Researcher: The target is 2,3,4,5-tetrahydropyridine-2,6-dicarboxylate N-acetyltransferase from Bacillota: MIRKFERYIPDIDKSCFVVDNAEVIGKVKLCKNVNIWFGAVLRGDVSNIYVGKGSNIQDNCTVHTGEKSPAEIGEYVTVGHNAVIHGAKIGDNSLIGMGSIILDNAEIGSESIIGAGSLVTKNKKIPSGVLCMGSPAKVIRKLTLEEKKSLRRSAEDYIERAKNYSEY

The starting nanobody, numbered sequentially, is: EVQLVESGGGLVQPGGSLTLSCAASGSIEIFWFMAWYRQAPGKKRELVAGIFSDGTTFYMDSVKGRFTISRDNAKNSVYLQMNSLRAEDTAVYYCAAQTLRDLPKEYWGQGTLVTVSS

Structure prediction before any mutation:
Amino acid sequence: MIRKFERYIPDIDKSCFVVDNAEVIGKVKLCKNVNIWFGAVLRGDVSNIYVGKGSNIQDNCTVHTGEKSPAEIGEYVTVGHNAVIHGAKIGDNSLIGMGSIILDNAEIGSESIIGAGSLVTKNKKIPSGVLCMGSPAKVIRKLTLEEKKSLRRSAEDYIERAKNYSEY
Amino acid sequence: EVQLVESGGGLVQPGGSLTLSCAASGSIEIFWFMAWYRQAPGKKRELVAGIFSDGTTFYMDSVKGRFTISRDNAKNSVYLQMNSLRAEDTAVYYCAAQTLRDLPKEYWGQGTLVTVSS
């Protein structure tokens, strides 16, 4: 369901895929080819939620915000199942592993992986190009070239998957 | 479809050791990350230890130095050596695996119970 909140209506590019049982509310902008999957909730009733082109928000993800902490998801970002993005900035081509929790004013650099089940605490700044994991999350190592290539490919695969769902 | 089957759980005294095994029904070389998770009653499932395809390992702080994860691609198996066990290590332990490329997929075993008590 796409819902207004007060005078704010979600700004959703016509190319986006938003499944029927996802909830997209209020101060939300979804750019080209964004795809929002089953049971995801993007609740823009405090500050703004921005999702850059080609990004996917997978099943049962929650995106919410604080008054001074908007959610800013970059281009070609993969947000894995059951992740929570609360008032954080995610750099382009990054992957948020399933079940991870990213808290207010955390910043994830571009081309980075947050491993499954990780907790990125408030105000934490994760560099670009790294593998980060744990609760609380710590940088483990730099990504390999193959891992970096896989990040963009993962996002592109979800765009194609969304087209298949739309055509049926 | 690759299936994961855990074994090696049981009852052990504090300070004791167990080796958990996770046998895959097919090649594990397709997995970017394989891991052991655990869930105690009334708690969320938590990552205990993981091993990436390049051999890099990760451990939660409370098990570092006591637990060792390893993988054997020839045997299609992942192991968790658990030493110096404590009561707080009591949980159901799950083997999990993930691919990173194309249609990221996760696989889970059914779990094996570890009880640490006198």

Every structure and binding outcome here is computed rather than measured.

In the first trial, does changing the binder's phenylalanine 52 to methionine improve affinity?

Modeller: No, predicted affinity is much poorer. In CDR2, Phe52 rests against the target's Leu131 and Met133. The variant has no reliable pose, but flexible methionine may fit this hydrophobic patch less well.

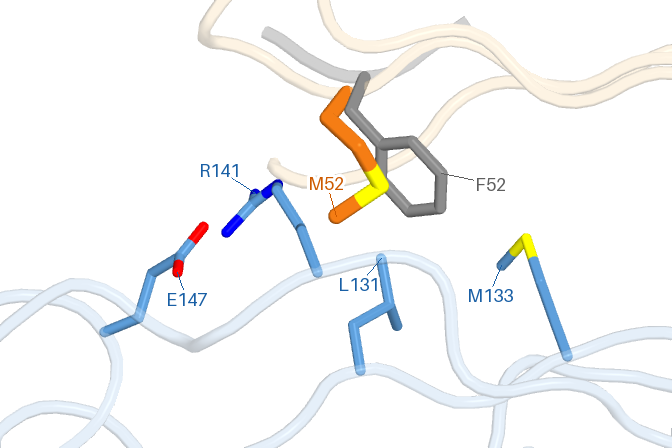
Phenylalanine 52 (gray) to methionine (orange), with target Leu131 and Met133 (blue). Only one of the repeated predictions is pictured each time, with dashes for its possible hydrogen bonds; the text goes by what most predictions agree on, which may be fewer bonds.

Researcher: What is your verdict on leucine 100 to histidine, in CDR3?

Modeller: Unfavourable; predicted binding goes down. Leu100 lies against target Ile113, Glu147 and Ser150. Histidine's contacts are uncertain, though a polar ring may suit that spot less than an aliphatic chain.

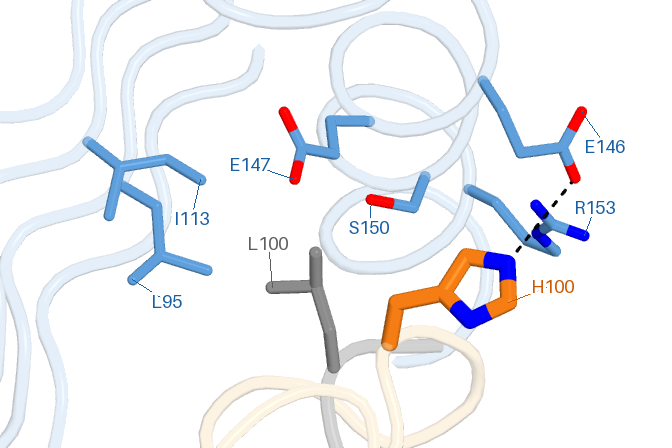
Leucine 100 to histidine, with target Ile113, Glu147 and Ser150.

Researcher: Is the aspartate 102 to lysine variant going to bind worse?

Modeller: Yes, it is predicted to. This CDR3 aspartate sits near the target's Asp157, so reversing its charge might seem helpful. With no dependable structure for the variant, the loss is unexplained.

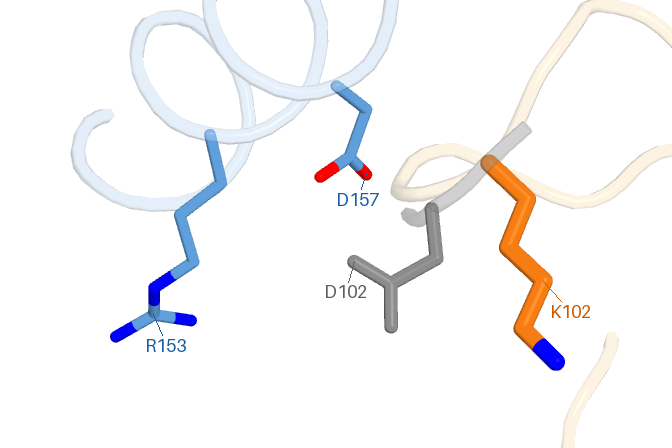
Aspartate 102 to lysine, with target Arg153 and Asp157.

Researcher: How does binding shift, if at all, with phenylalanine 33 to aspartate?

Modeller: Predicted binding shifts sharply downward. Phe33, in CDR1, covers target Met133. The variant cannot be placed confidently, but a carboxylate is probably a poor partner for that nonpolar side chain.

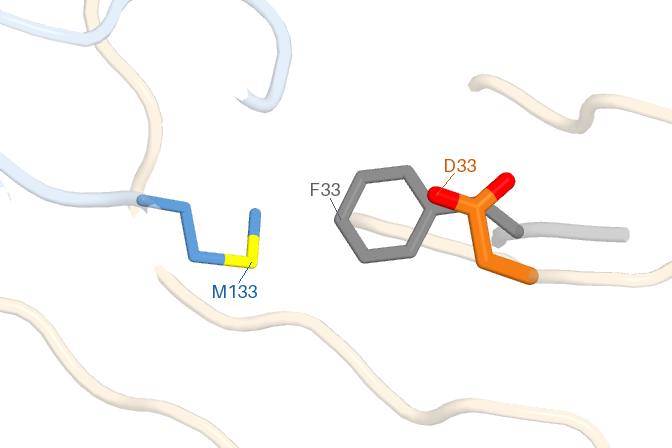
Phenylalanine 33 to aspartate, with target Met133.

Researcher: Does tryptophan 32 to leucine, also in CDR1, give better affinity than the parent has?

Modeller: No, far poorer predicted affinity. Trp32 contacts target Ile113 and Leu131 and hydrogen-bonds to Glu147. No clear pose emerges with leucine, whose smaller side chain cannot donate that bond; either difference could matter.

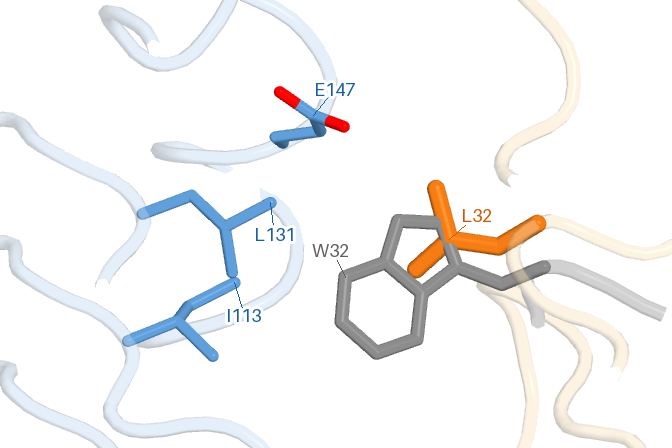
Tryptophan 32 to leucine, with target Ile113, Leu131 and Glu147.

Researcher: What verdict would you give phenylalanine 58 to tyrosine, in CDR2?

Modeller: Neutral; modelled binding is flat, so the parent stays. Both rings sit against target Met133 and Gly134, and the hydroxyl appears to add little.

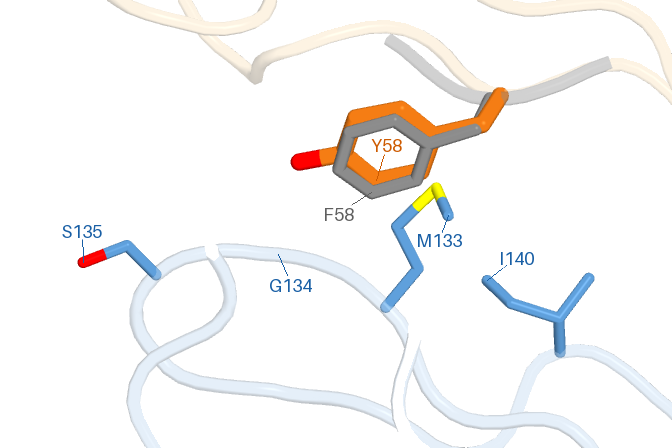
Phenylalanine 58 to tyrosine, with target Met133 and Gly134.

Researcher: Will leucine 103 to glutamate, in CDR3, weaken binding?

Modeller: Yes, in the prediction. Leu103 leans on target Arg161. Glutamate could in principle pair with that arginine, but there is no trustworthy pose to show this. Losing nonpolar surface may be the cost.

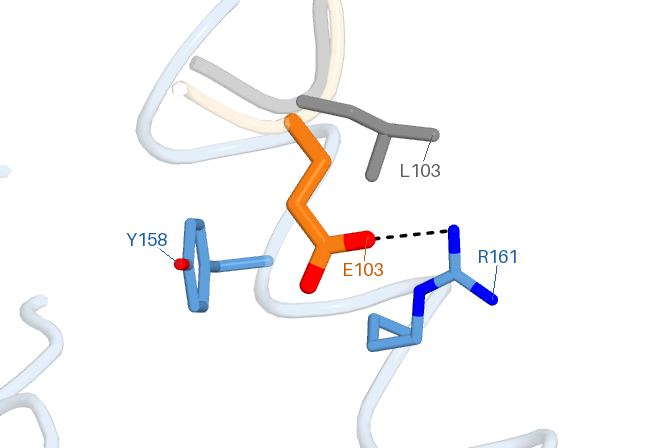
Leucine 103 to glutamate, with target Tyr158 and Arg161.

Researcher: Does binding shift with glutamine 98 to arginine?

Modeller: Computed binding shifts downward. Gln98, in CDR3, only grazes target Met98 and Ala116. Arginine's placement is unresolved; its length and charge may be awkward beside these nonpolar residues.

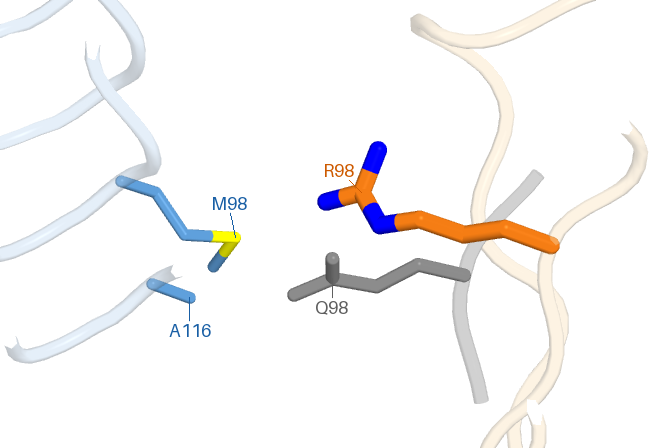
Glutamine 98 to arginine, with target Met98 and Ala116.

Researcher: Does proline 104 to phenylalanine, in CDR3, improve affinity?

Modeller: No, predicted affinity is about equal, and proline stays. Pro104 just brushes target Tyr158, whereas phenylalanine reaches Gln58, Thr78, Gly80, Leu95, Gly97 and Met98. The binder also moves: its Trp32 loses target Leu131, its Leu100 trades Ile113 for Glu146, and its Leu103 trades Arg161 for Leu95. The gains and losses may cancel.

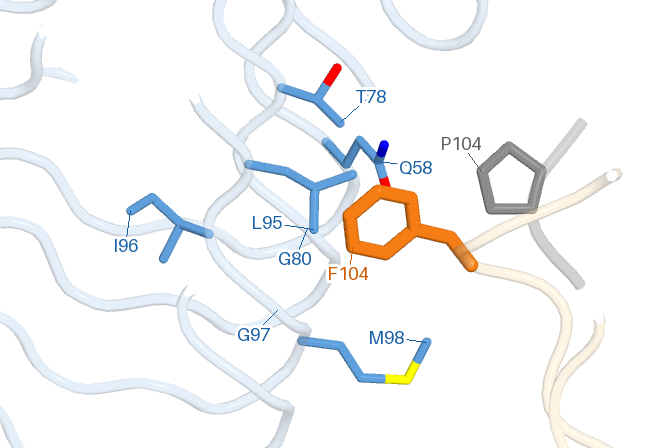
Proline 104 to phenylalanine, with target Thr78, Gly80, Leu95 and Met98.

Researcher: How would you judge phenylalanine 33 to methionine?

Modeller: Very unfavourable; predicted binding drops steeply, leaving no credible pose. Since aspartate also fares badly here, target Met133 seems to favor an aromatic partner, and hydrophobicity alone may not suffice.

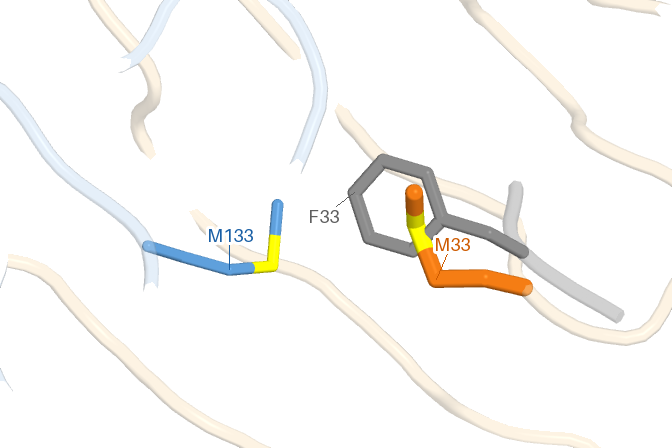
Phenylalanine 33 to methionine, with target Met133.

Researcher: Is the leucine 100 to tryptophan variant going to bind worse?

Modeller: Yes, much worse by prediction. Its contacts are unsettled, but the space leucine fills beside target Ile113, Glu147 and Ser150 may accept rings poorly, with bulky tryptophan costing more than histidine.

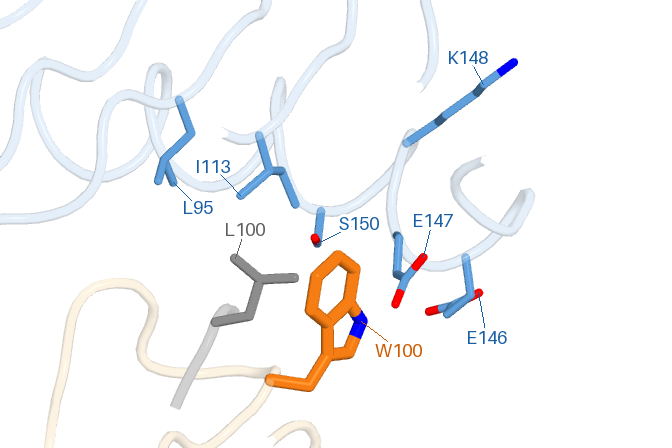
Leucine 100 to tryptophan, with target Ile113, Glu147 and Ser150.

Researcher: How does binding shift, if at all, with glutamate 106 to alanine, in CDR3?

Modeller: Predicted binding shifts strongly upward, and this becomes the parent. Glu106 presses against target Met98, which alanine hardly reaches. Removing a charge from that nonpolar surface may let the binder settle better. In the shifted pose, its framework Tyr37 hydrogen-bonds to the backbone of target Ala116, its Leu103 backbone bonds to Ser154, and its Pro104 meets Thr78. In exchange, binder Leu100 and Leu103 lose target Ile113 and Arg161, respectively.

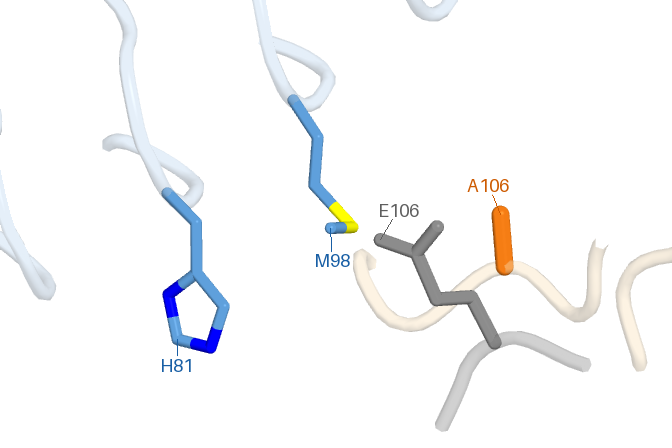
Glutamate 106 to alanine, with target His81 and Met98.

Researcher: Do phenylalanine 58 to tyrosine and alanine 106 to methionine together give better affinity than this parent has?

Modeller: Yes, predicted affinity is better, and both carry forward. Tyr58 keeps phenylalanine's contacts with target Met133, Gly134 and Ile140. Met106 skims target Met98, as alanine does, and now Ala116 too. These small differences do not clearly explain the gain, and neither mutation is isolated in this parent.

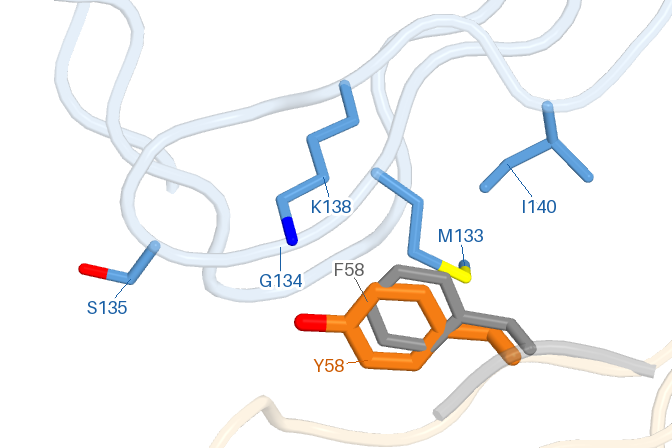
Phenylalanine 58 to tyrosine, with target Met133, Gly134 and Ile140.

Researcher: What is your verdict on aspartate 54 to glutamate with leucine 103 to glutamine?

Modeller: Strongly unfavourable; modelled binding falls. In CDR2, Glu54 retains the salt bridge to target Arg141 and adds packing against it. Gln103 keeps contact with target Leu95 but loses the backbone hydrogen bond to Ser154, while binder Pro104 leaves target Thr78 and Gly80. A loosened CDR3 could explain the fall, but either mutation may be responsible.

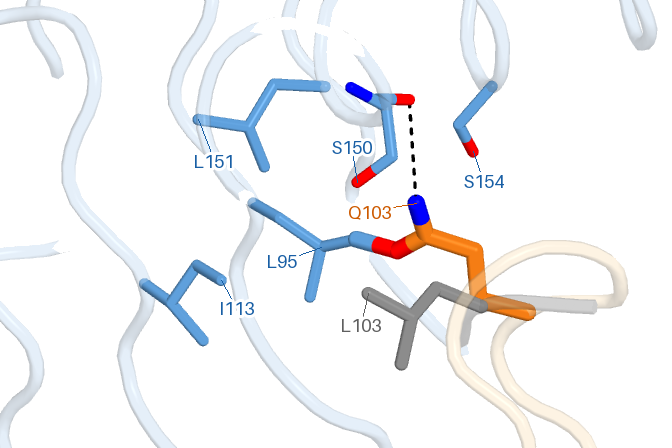
Leucine 103 to glutamine, with target Leu95 and Ser154.

Researcher: Will threonine 56 to aspartate, in CDR2, weaken binding?

Modeller: Yes, predicted binding is far weaker. Thr56 both touches and hydrogen-bonds to target Arg141. Aspartate offers a complementary charge yet yields no convincing pose. Threonine's shape may matter, or another acid near binder Asp54 may be unwelcome.

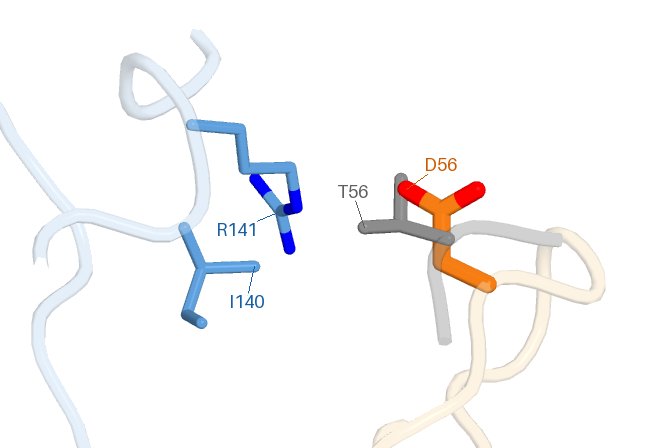
Threonine 56 to aspartate, with target Ile140 and Arg141.

Researcher: Does binding shift with phenylalanine 52 to leucine?

Modeller: It shifts upward in the prediction, making this the parent. Leu52 keeps target Leu131 and gives up Met133, which alone does not explain a gain. A compact, branched chain may fit better than a ring or flexible methionine, though the methionine trial uses an earlier parent.

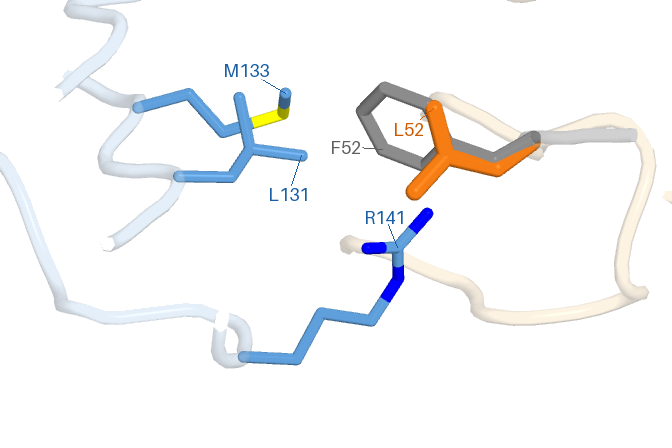
Phenylalanine 52 to leucine, with target Leu131 and Met133.

Researcher: Does tyrosine 58 to phenylalanine with proline 104 to alanine improve affinity?

Modeller: No, computed affinity is about equal, so the parent stays. Phe58 loses target Lys138, and Ala104 makes only glancing contacts where proline sits on target Thr78, Gly80 and Leu95. Binder Leu103 loses its bond to target Ser154 but meets Ser150 and Leu151, while the binder's Leu100 backbone bonds to Ser150, perhaps compensating.

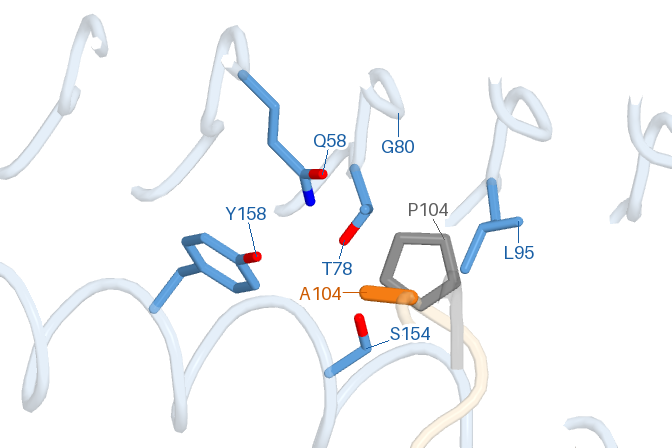
Proline 104 to alanine, with target Thr78, Gly80 and Leu95.

Researcher: What verdict would you give tryptophan 32 to proline with leucine 103 to methionine?

Modeller: Unfavourable; predicted binding falls greatly, and the pose is uncertain. Proline removes the ring that meets target Ile113, Leu131 and Glu147, and may distort CDR1. Methionine could in principle keep the backbone bond to target Ser154. The earlier loss with Leu32 casts suspicion on proline, but this trial cannot separate the mutations.

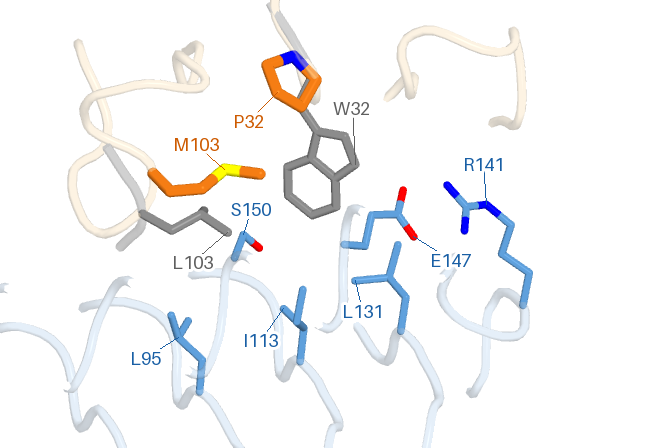
Tryptophan 32 to proline and leucine 103 to methionine, laid onto the parent's pose, with target Leu95, Ile113, Leu131 and Glu147.

Researcher: Which design is best overall?

Modeller: The one carrying Leu52, Tyr58 and Met106, predicted to bind far better than the start, with a confidently modelled interface: EVQLVESGGGLVQPGGSLTLSCAASGSIEIFWFMAWYRQAPGKKRELVAGILSDGTTYYMDSVKGRFTISRDNAKNSVYLQMNSLRAEDTAVYYCAAQTLRDLPKMYWGQGTLVTVSS

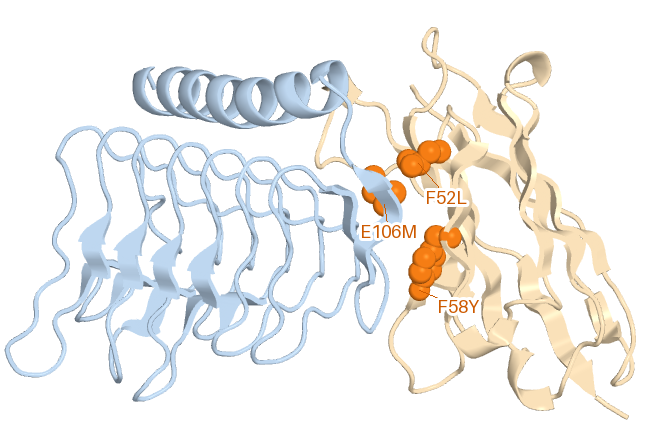
The final complex, with the target pale blue, the binder pale orange and side chains that differ from the start as orange spheres.

Researcher: What does this target want from a binder?

Modeller: The predictions favor hydrophobic cover over target Ile113, Leu131 and Met133, supplied by the binder's Trp32, Phe33, Leu52, framework Leu47 and either phenylalanine or tyrosine at 58. Alongside, binder Asp54 and Asp61 form salt bridges with target Arg141 and Lys138, respectively, and binder Thr56 rests against that arginine.

In CDR3, they favor leucines at 100 and 103 against the target's helix, tolerate variation at 104, and above all prefer an uncharged residue at 106, near target Met98.

They disfavor losing the binder's aromatics at 32 and 33, methionine at 52, rings at 100, and introducing aspartate at 56, arginine at 98, lysine at 102 or glutamate at 103, even where an opposite charge on the target lies nearby.